Side-chain substitutions in a minibinder against a B12-binding domain-containing protein

The target is a B12-binding domain-containing protein from Desulfovibrionales.

Target sequence, possibly a single domain of the protein: MNHRTEVVMNQERMPSFVGLSEMAGEHAELAREYLRLLLAAKRREASDLVVQAVESGVSVKDVYLRVFQPVLYEVGDLWQRNLVSVAQEHYCTAATQFVMSLLYPYIFSGKQAGHRFVGCCVGGELHEIGMRMVTDFFEMEGWDTYYMGANMPDEDVIRTIIDQKAGLVGISVTMTFHLHLVGRLILRIRSRPECRDVKIMVGGYPFLANHQLWRGVGAHAFAADARQAIEVAGRLLDDGRKP

Starting minibinder sequence: MDEFKRQFLAQAKDVLENPERYFPVGSEQGREDLAFYAAFVKAMNKFFGPDEETREVRKLADLY

Structure prediction before any mutation:
Amino acid sequence: MNHRTEVVMNQERMPSFVGLSEMAGEHAELAREYLRLLLAAKRREASDLVVQAVESGVSVKDVYLRVFQPVLYEVGDLWQRNLVSVAQEHYCTAATQFVMSLLYPYIFSGKQAGHRFVGCCVGGELHEIGMRMVTDFFEMEGWDTYYMGANMPDEDVIRTIIDQKAGLVGISVTMTFHLHLVGRLILRIRSRPECRDVKIMVGGYPFLANHQLWRGVGAHAFAADARQAIEVAGRLLDDGRKP
Amino acid sequence: MDEFKRQFLAQAKDVLENPERYFPVGSEQGREDLAFYAAFVKAMNKFFGPDEETREVRKLADLY
Repeated sequence: MNHRTEVVMNQERMPSFVGLSEMAGEHAELAREYLRLLLAAKRREASDLVVQAVESGVSVKDVYLRVFQPVLYEVGDLWQRNLVSVAQEHYCTAATQFVMSLLYPYIFSGKQAGHRFVGCCVGGELHEIGMRMVTDFFEMEGWDTYYMGANMPDEDVIRTIIDQKAGLVGISVTMTFHLHLVGRLILRIRSRPECRDVKIMVGGYPFLANHQLWRGVGAHAFAADARQAIEVAGRLLDDGRKP
Repeated sequence: MDEFKRQFLAQAKDVLENPERYFPVGSEQGREDLAFYAAFVKAMNKFFGPDEETREVRKLADLY
């Protein structure tokens, strides 16, 4: 099977996956019920379940990391094993993006970090939920964020970075064939004097498959997930403050 | 590392041997995109180091 002809969500090269039925730990039962409702096509009930959990004190970060991510990994595994259809997989992803939108009022922290983040995906990426999660984590830390989604021309990305005065740009890619587009965008960003101080972080499957690859495309850093993105961003900005 | 290298180089070989499947080579923009891809493949060979496989793909990339 040619890699470029397969539409596969973020789980194609996922390391070490424990099935949802075997998953233990905080919120495991919430994750299982969320999946059950999504597979039954009960989006409203799934949304209510998650919103009520958040209103009862479950953090949005825990929902993203312990409910949404494991559920979508499980759906991807089920799809790969022909136990759910591509239509079911797309439904689960779209429903989860909808719930993320409902959770937006709960991610405002009231903090003002004084930093600006622009996030985008390259290469015609249609499954952008990972970058949405990253962007929401920055929002929870008090950053001003601008999430551009997928299919943005390089020049529009650059214009946005300049207009928003972003100090950090996140670039995500899923397909290895599209890796050169990450390199192209980075070269174009660096060619602009207005962007000379912009830090560039990359993520997505190719960078998980080779943790040194971010150097090859000219990025300043790599992040494996949204939690790491926050930690890495802090380190990049601290380097800029040293006398 | 070895598995990513094999996948990347196999993909690069397919693209460079069959560019019309991946790029609209009839247009100026498509030809420019293909040329950039070929240059990117050559740059990536620095990470992989010299061997027969990287040399083979390098020769293909040099055609563009």

All structures and binding outcomes described here are computational predictions, not laboratory measurements.

The first candidate carries M1S at the binder's amino terminus, where Met1 only grazes target Asn210. The substitution leaves the predicted hold on the target tighter than that of the starting sequence, and this candidate becomes the working design, on which further substitutions are made. Ser1 has no stable contact with the target, so the contacts do not explain the gain.

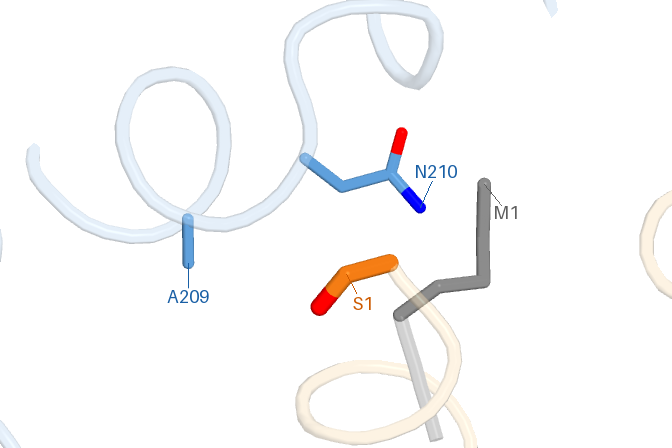
M1S is shown near target Ala209 and Asn210, with the old side chain in gray, the new one in orange and target residues in blue. These views use one predicted model apiece and draw its polar contacts as dashes; only those that persist from model to model count as bonds in the text.

F36I replaces a phenylalanine in the binder's second helix that lies against target His180, Arg184 and Leu187. In predicted binding, the variant underperforms the working design and is set aside. Ile36 reaches only Arg184, which suggests that a short, branched side chain cannot span the surface covered by the ring.

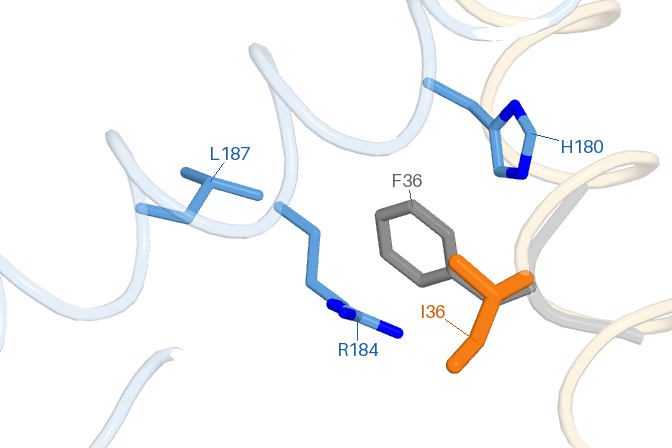
F36I is shown with target His180, Arg184 and Leu187.

Further along the same helix, N45I changes an asparagine that has no lasting contact with the target. It is likely an improvement, and it joins M1S in the working design. Ile45 does not engage the target either. An indirect effect on the binder's own helix packing is possible, but the contacts offer no explanation.

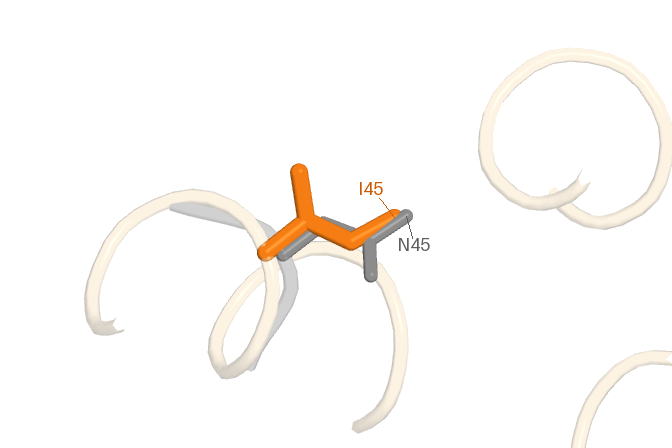
N45I is shown with no target residue close enough to be drawn.

F40M alters a second-helix phenylalanine that rests on target Leu179, His180 and Val217. If it is made, the working design is expected to remain by far the better binder, so Phe40 stays. The variant cannot be placed reliably on the target. Since methionine is also hydrophobic, the site may depend on the shape and rigidity of the phenyl ring.

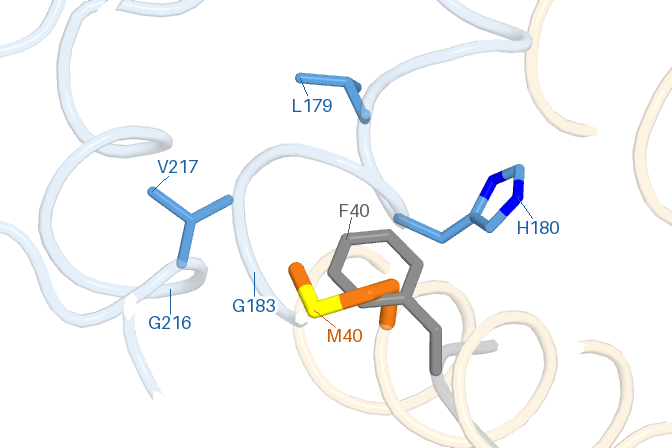
F40M is shown among target Leu179, His180, Gly183, Gly216 and Val217.

In the first helix, Q11N shortens a glutamine that leans on target Phe177 and hydrogen bonds to its backbone. Computationally, this candidate binds much less favorably than the working design and is dropped. Asn11 merely brushes target Thr176, and binder Phe23 also loses its contact with Phe177. Removing a methylene probably leaves the amide too short to reach the target backbone.

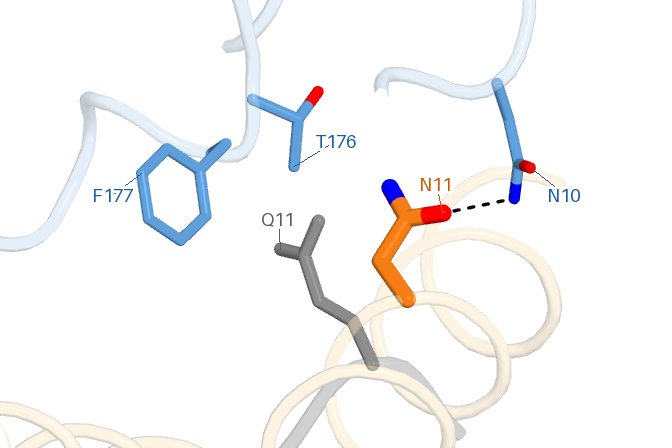
Q11N is shown with target Asn10, Thr176 and Phe177.

Y37D+F40R changes both Tyr37, which touches target Phe177 and His180, and Phe40, which meets target Leu179, His180 and Val217. Relative to the working design, the pair is predicted to strongly disfavor complex formation and is not kept. No dependable bound arrangement emerges. Burying charges where aromatic rings sat is plausibly costly, though neither substitution can be blamed separately.

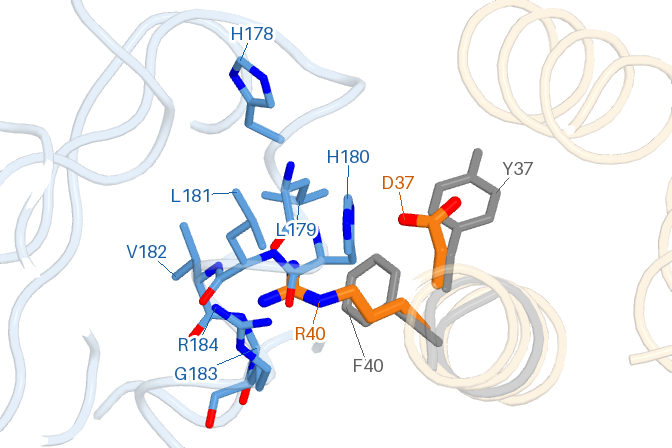
Y37D+F40R is laid onto the earlier design's pose beside target residues His178 through Arg184.

Late in the second helix, F47M replaces a ring that covers target Gln212, Leu213, Arg215 and Gly216. It leaves the modelled grip far looser than that of the working design, and Phe47 is retained. Met47 keeps only Gln212 and Leu213, and a new backbone hydrogen bond between binder Ser1 and target Ala209 does not compensate. A flat ring probably fits better over the shallow surface that glycine leaves on a helix.

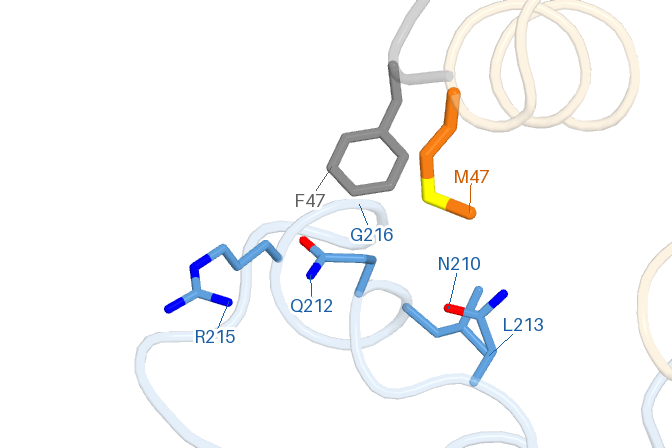
F47M is shown with target Asn210, Gln212, Leu213, Arg215 and Gly216.

F47Y adds a hydroxyl to the same ring beside target Gln212, Leu213, Arg215 and Gly216. The variant's computed binding falls far short of the working design's, and it is discarded. Tyr47 touches and hydrogen bonds to target Asn210 but, like methionine, gives up Arg215 and Gly216. The shared loss suggests that covering this patch matters more than gaining a polar contact nearby.

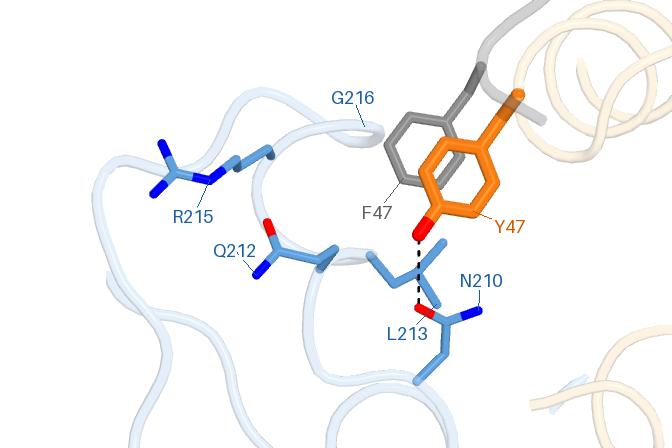
F47Y is shown with target Asn210, Gln212, Leu213, Arg215 and Gly216.

F4L+Y37E alters first-helix Phe4, nestled among target Thr176, Pro206, Asn210 and Leu213, together with Tyr37, the partner of target Phe177 and His180. The combination is likely a large setback and is not adopted. Its position on the target is too uncertain to assign contacts, and this candidate alone cannot separate the two effects.

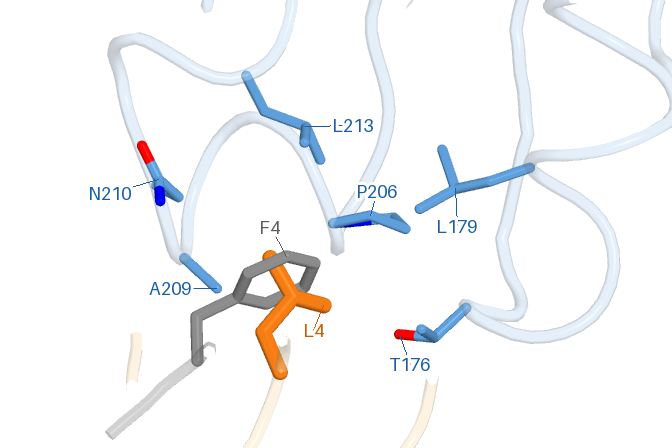
The F4L substitution of the pair is shown with target residues including Thr176, Pro206, Asn210 and Leu213.

The next candidate carries F4L alone, again replacing the ring that contacts target Thr176, Pro206, Asn210 and Leu213. With this change, the working design is expected to be roughly matched, and it keeps Phe4. Leu4 trades Thr176 for target Ala209, while binder Met44 loses target Leu213. A smaller hydrophobic residue thus seems adequate here, which points to Y37E as the damaging change in the preceding pair, at least alongside Leu4.

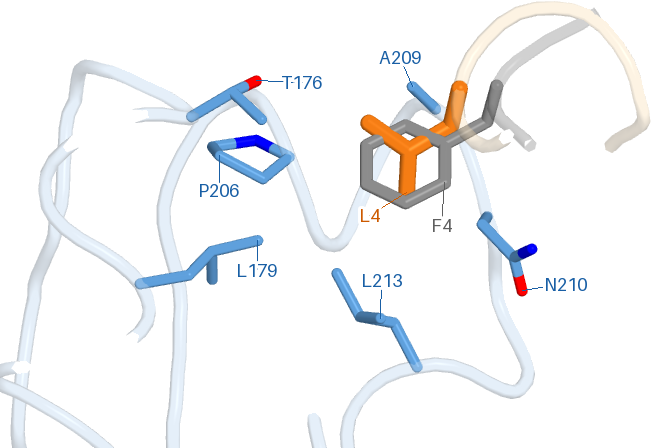
F4L is shown with target Thr176, Leu179, Pro206, Ala209, Asn210 and Leu213.

F36Q puts a polar amide in place of the ring spanning target His180, Arg184 and Leu187. In the calculation, this binder compares very unfavorably with the working design, so Phe36 remains. Gln36, like isoleucine, retains only Arg184. The larger penalty may reflect the loss of hydrophobic character as well as aromatic breadth.

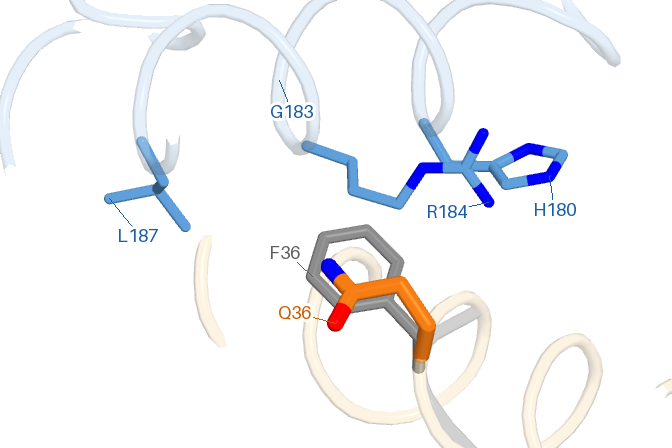
F36Q is shown with target His180, Gly183, Arg184 and Leu187.

Q11W introduces an indole where glutamine contacts target Phe177 and bonds to its backbone. Against the working design, it seems to disfavor the modelled complex strongly and is rejected. Trp11 lies against target Thr176 and has neither interaction with Phe177. Added bulk apparently cannot replace a well-placed hydrogen bond.

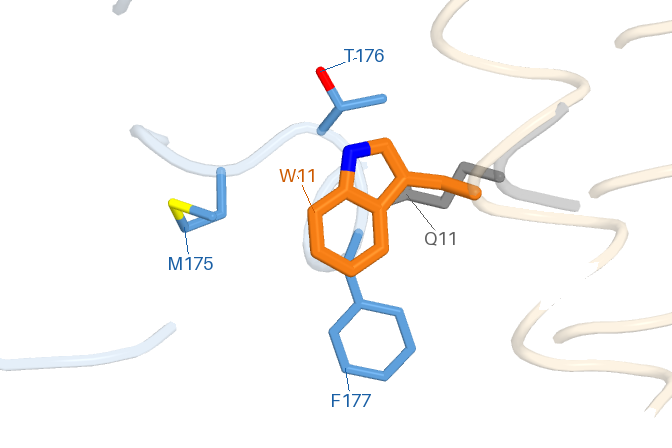
Q11W is shown with target Met175, Thr176 and Phe177.

F8Y+Q11E changes two first-helix residues: Phe8, in glancing contact with target Thr176, and Gln11, bonded to the backbone of target Phe177. The pair leaves the predicted hold tighter and is carried into the working design. Tyr8 only skims target Thr176 and Leu179. Glu11 preserves the interactions with Phe177 and also contacts and hydrogen bonds to Thr176. A carboxylate with the reach of glutamine may suit the backbone amide and threonine hydroxyl here, but the gain cannot be assigned to either substitution alone.

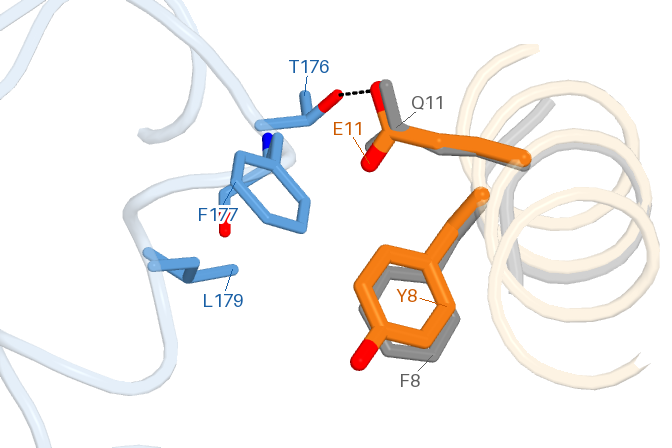
F8Y+Q11E is shown with target Thr176, Phe177 and Leu179.

F4Y+F40Y adds hydroxyls to Phe4, now touching target Thr176, Pro206, Ala209, Asn210 and Leu213, and to Phe40, against target Leu179, His180 and Val217. The variant's predicted binding greatly underperforms the working design's, and both phenylalanines stay. No trustworthy complex is obtained. Either hydroxyl could be difficult to accommodate in these largely nonpolar surroundings.

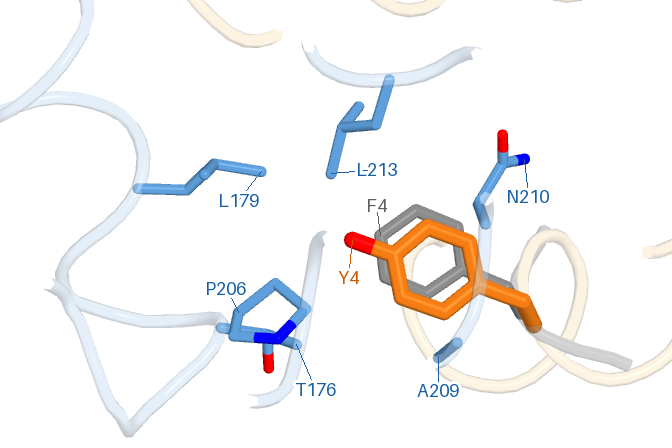
F4Y is laid onto the earlier design's pose among target residues including Thr176, Pro206, Ala209 and Leu213.

In the third helix, E53D shortens a glutamate with no persistent target contact. It is likely a wash, and the working design keeps Glu53. Asp53 also makes no lasting contact and preserves the charge, which is consistent with so little change.

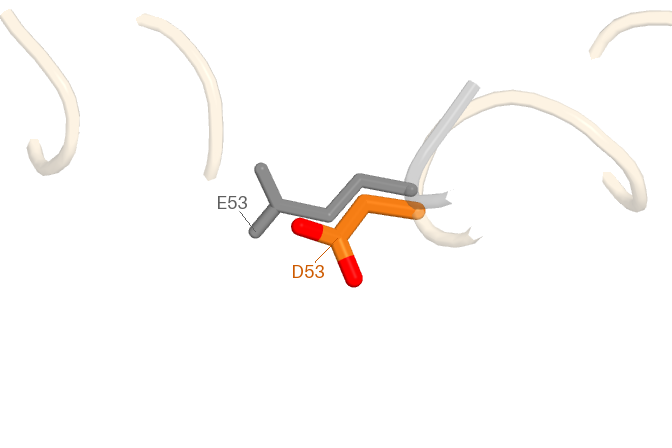
E53D is shown with no target residue near enough to be drawn.

F40Y by itself modifies the ring seated on target Leu179, His180 and Val217. If it goes ahead, the working design is predicted to be much the better binder, so it is not taken up. Tyr40 keeps Leu179 and His180 but meets target Gly183 instead of Val217, and binder Phe36 loses target Leu187. The hydroxyl appears to displace the ring and disturb its neighbor. This could account for the result of F4Y+F40Y, leaving the effect of F4Y unknown.

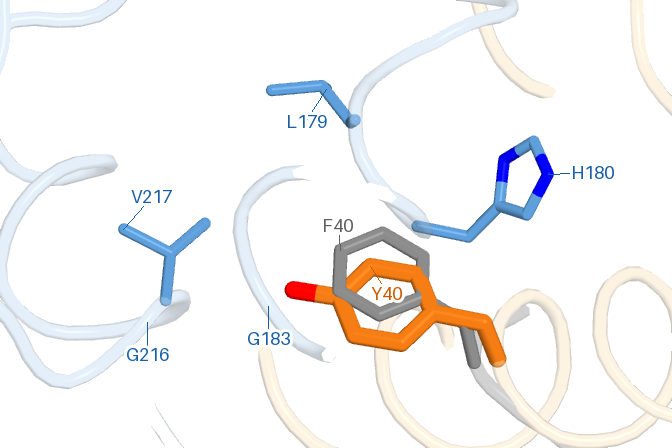
F40Y is shown among target Leu179, His180, Gly183, Gly216 and Val217.

F4E+Y37K places charges at Phe4, in the target patch around Pro206 and Leu213, and at Tyr37, beside target Phe177 and His180. Computationally, the candidate binds far less favorably than the working design and is abandoned. Its placement is unresolved. Loss of nonpolar contact at either site is a reasonable, though unproven, cause.

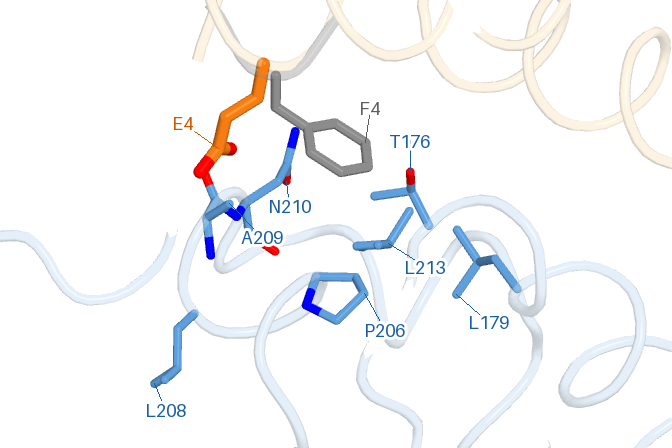
F4E is laid onto the earlier design's pose among target residues including Thr176, Pro206, Ala209 and Leu213.

Y37A+M44L removes the ring that meets target Phe177 and His180 and replaces the second-helix methionine touching target Leu213. Relative to the working design, the pair is predicted to hinder complex formation severely and is left out. The bound geometry is too uncertain to interpret. Losing Tyr37 is a plausible cause, as every candidate lacking it fares poorly, but the branched Leu44 may also contribute.

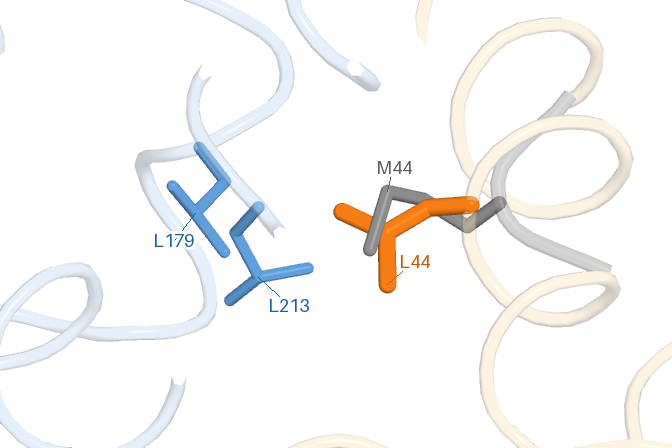
M44L is shown with target Leu179 and Leu213.

The best design overall carries M1S+F8Y+Q11E+N45I. It is predicted to bind far better than the starting design, and its interface is modelled with confidence.

Final sequence: SDEFKRQYLAEAKDVLENPERYFPVGSEQGREDLAFYAAFVKAMIKFFGPDEETREVRKLADLY

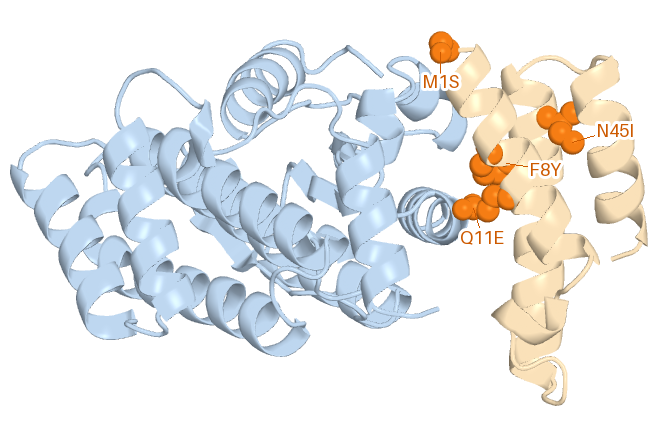
The whole final complex is shown with the target in pale blue, the binder in pale orange and the side chains that differ from the start as orange spheres.

The predictions favor a binder that lays aromatic rings from its second helix across the target's helices. Phenylalanine is preferred at position 36 against target His180, Arg184 and Leu187, at position 40 against target Leu179, His180 and Val217, and at position 47 against target Gln212, Leu213 and Gly216. Binder Tyr37 also appears important, although it is only ever changed in pairs. Position 4 accepts either phenylalanine or leucine in the target patch around Pro206 and Leu213.

At position 11, the predictions favor a polar side chain of glutamine or glutamate length that reaches the backbone of target Phe177, with Glu11 and Tyr8 together faring best. Ser1 and Ile45 are favored without any evident contact. The final model also has binder Val15, Tyr22 and Phe23 around target Phe177, binder Met44 on target Leu213, a hydrogen bond between binder Gln7 and target Arg13, and a salt bridge between binder Asp33 and target Arg184, although no candidate isolates their contributions. The predictions argue against nonaromatic or charged replacements for the second-helix rings, added hydroxyls at positions 40 and 47, and shorter or much bulkier side chains at position 11.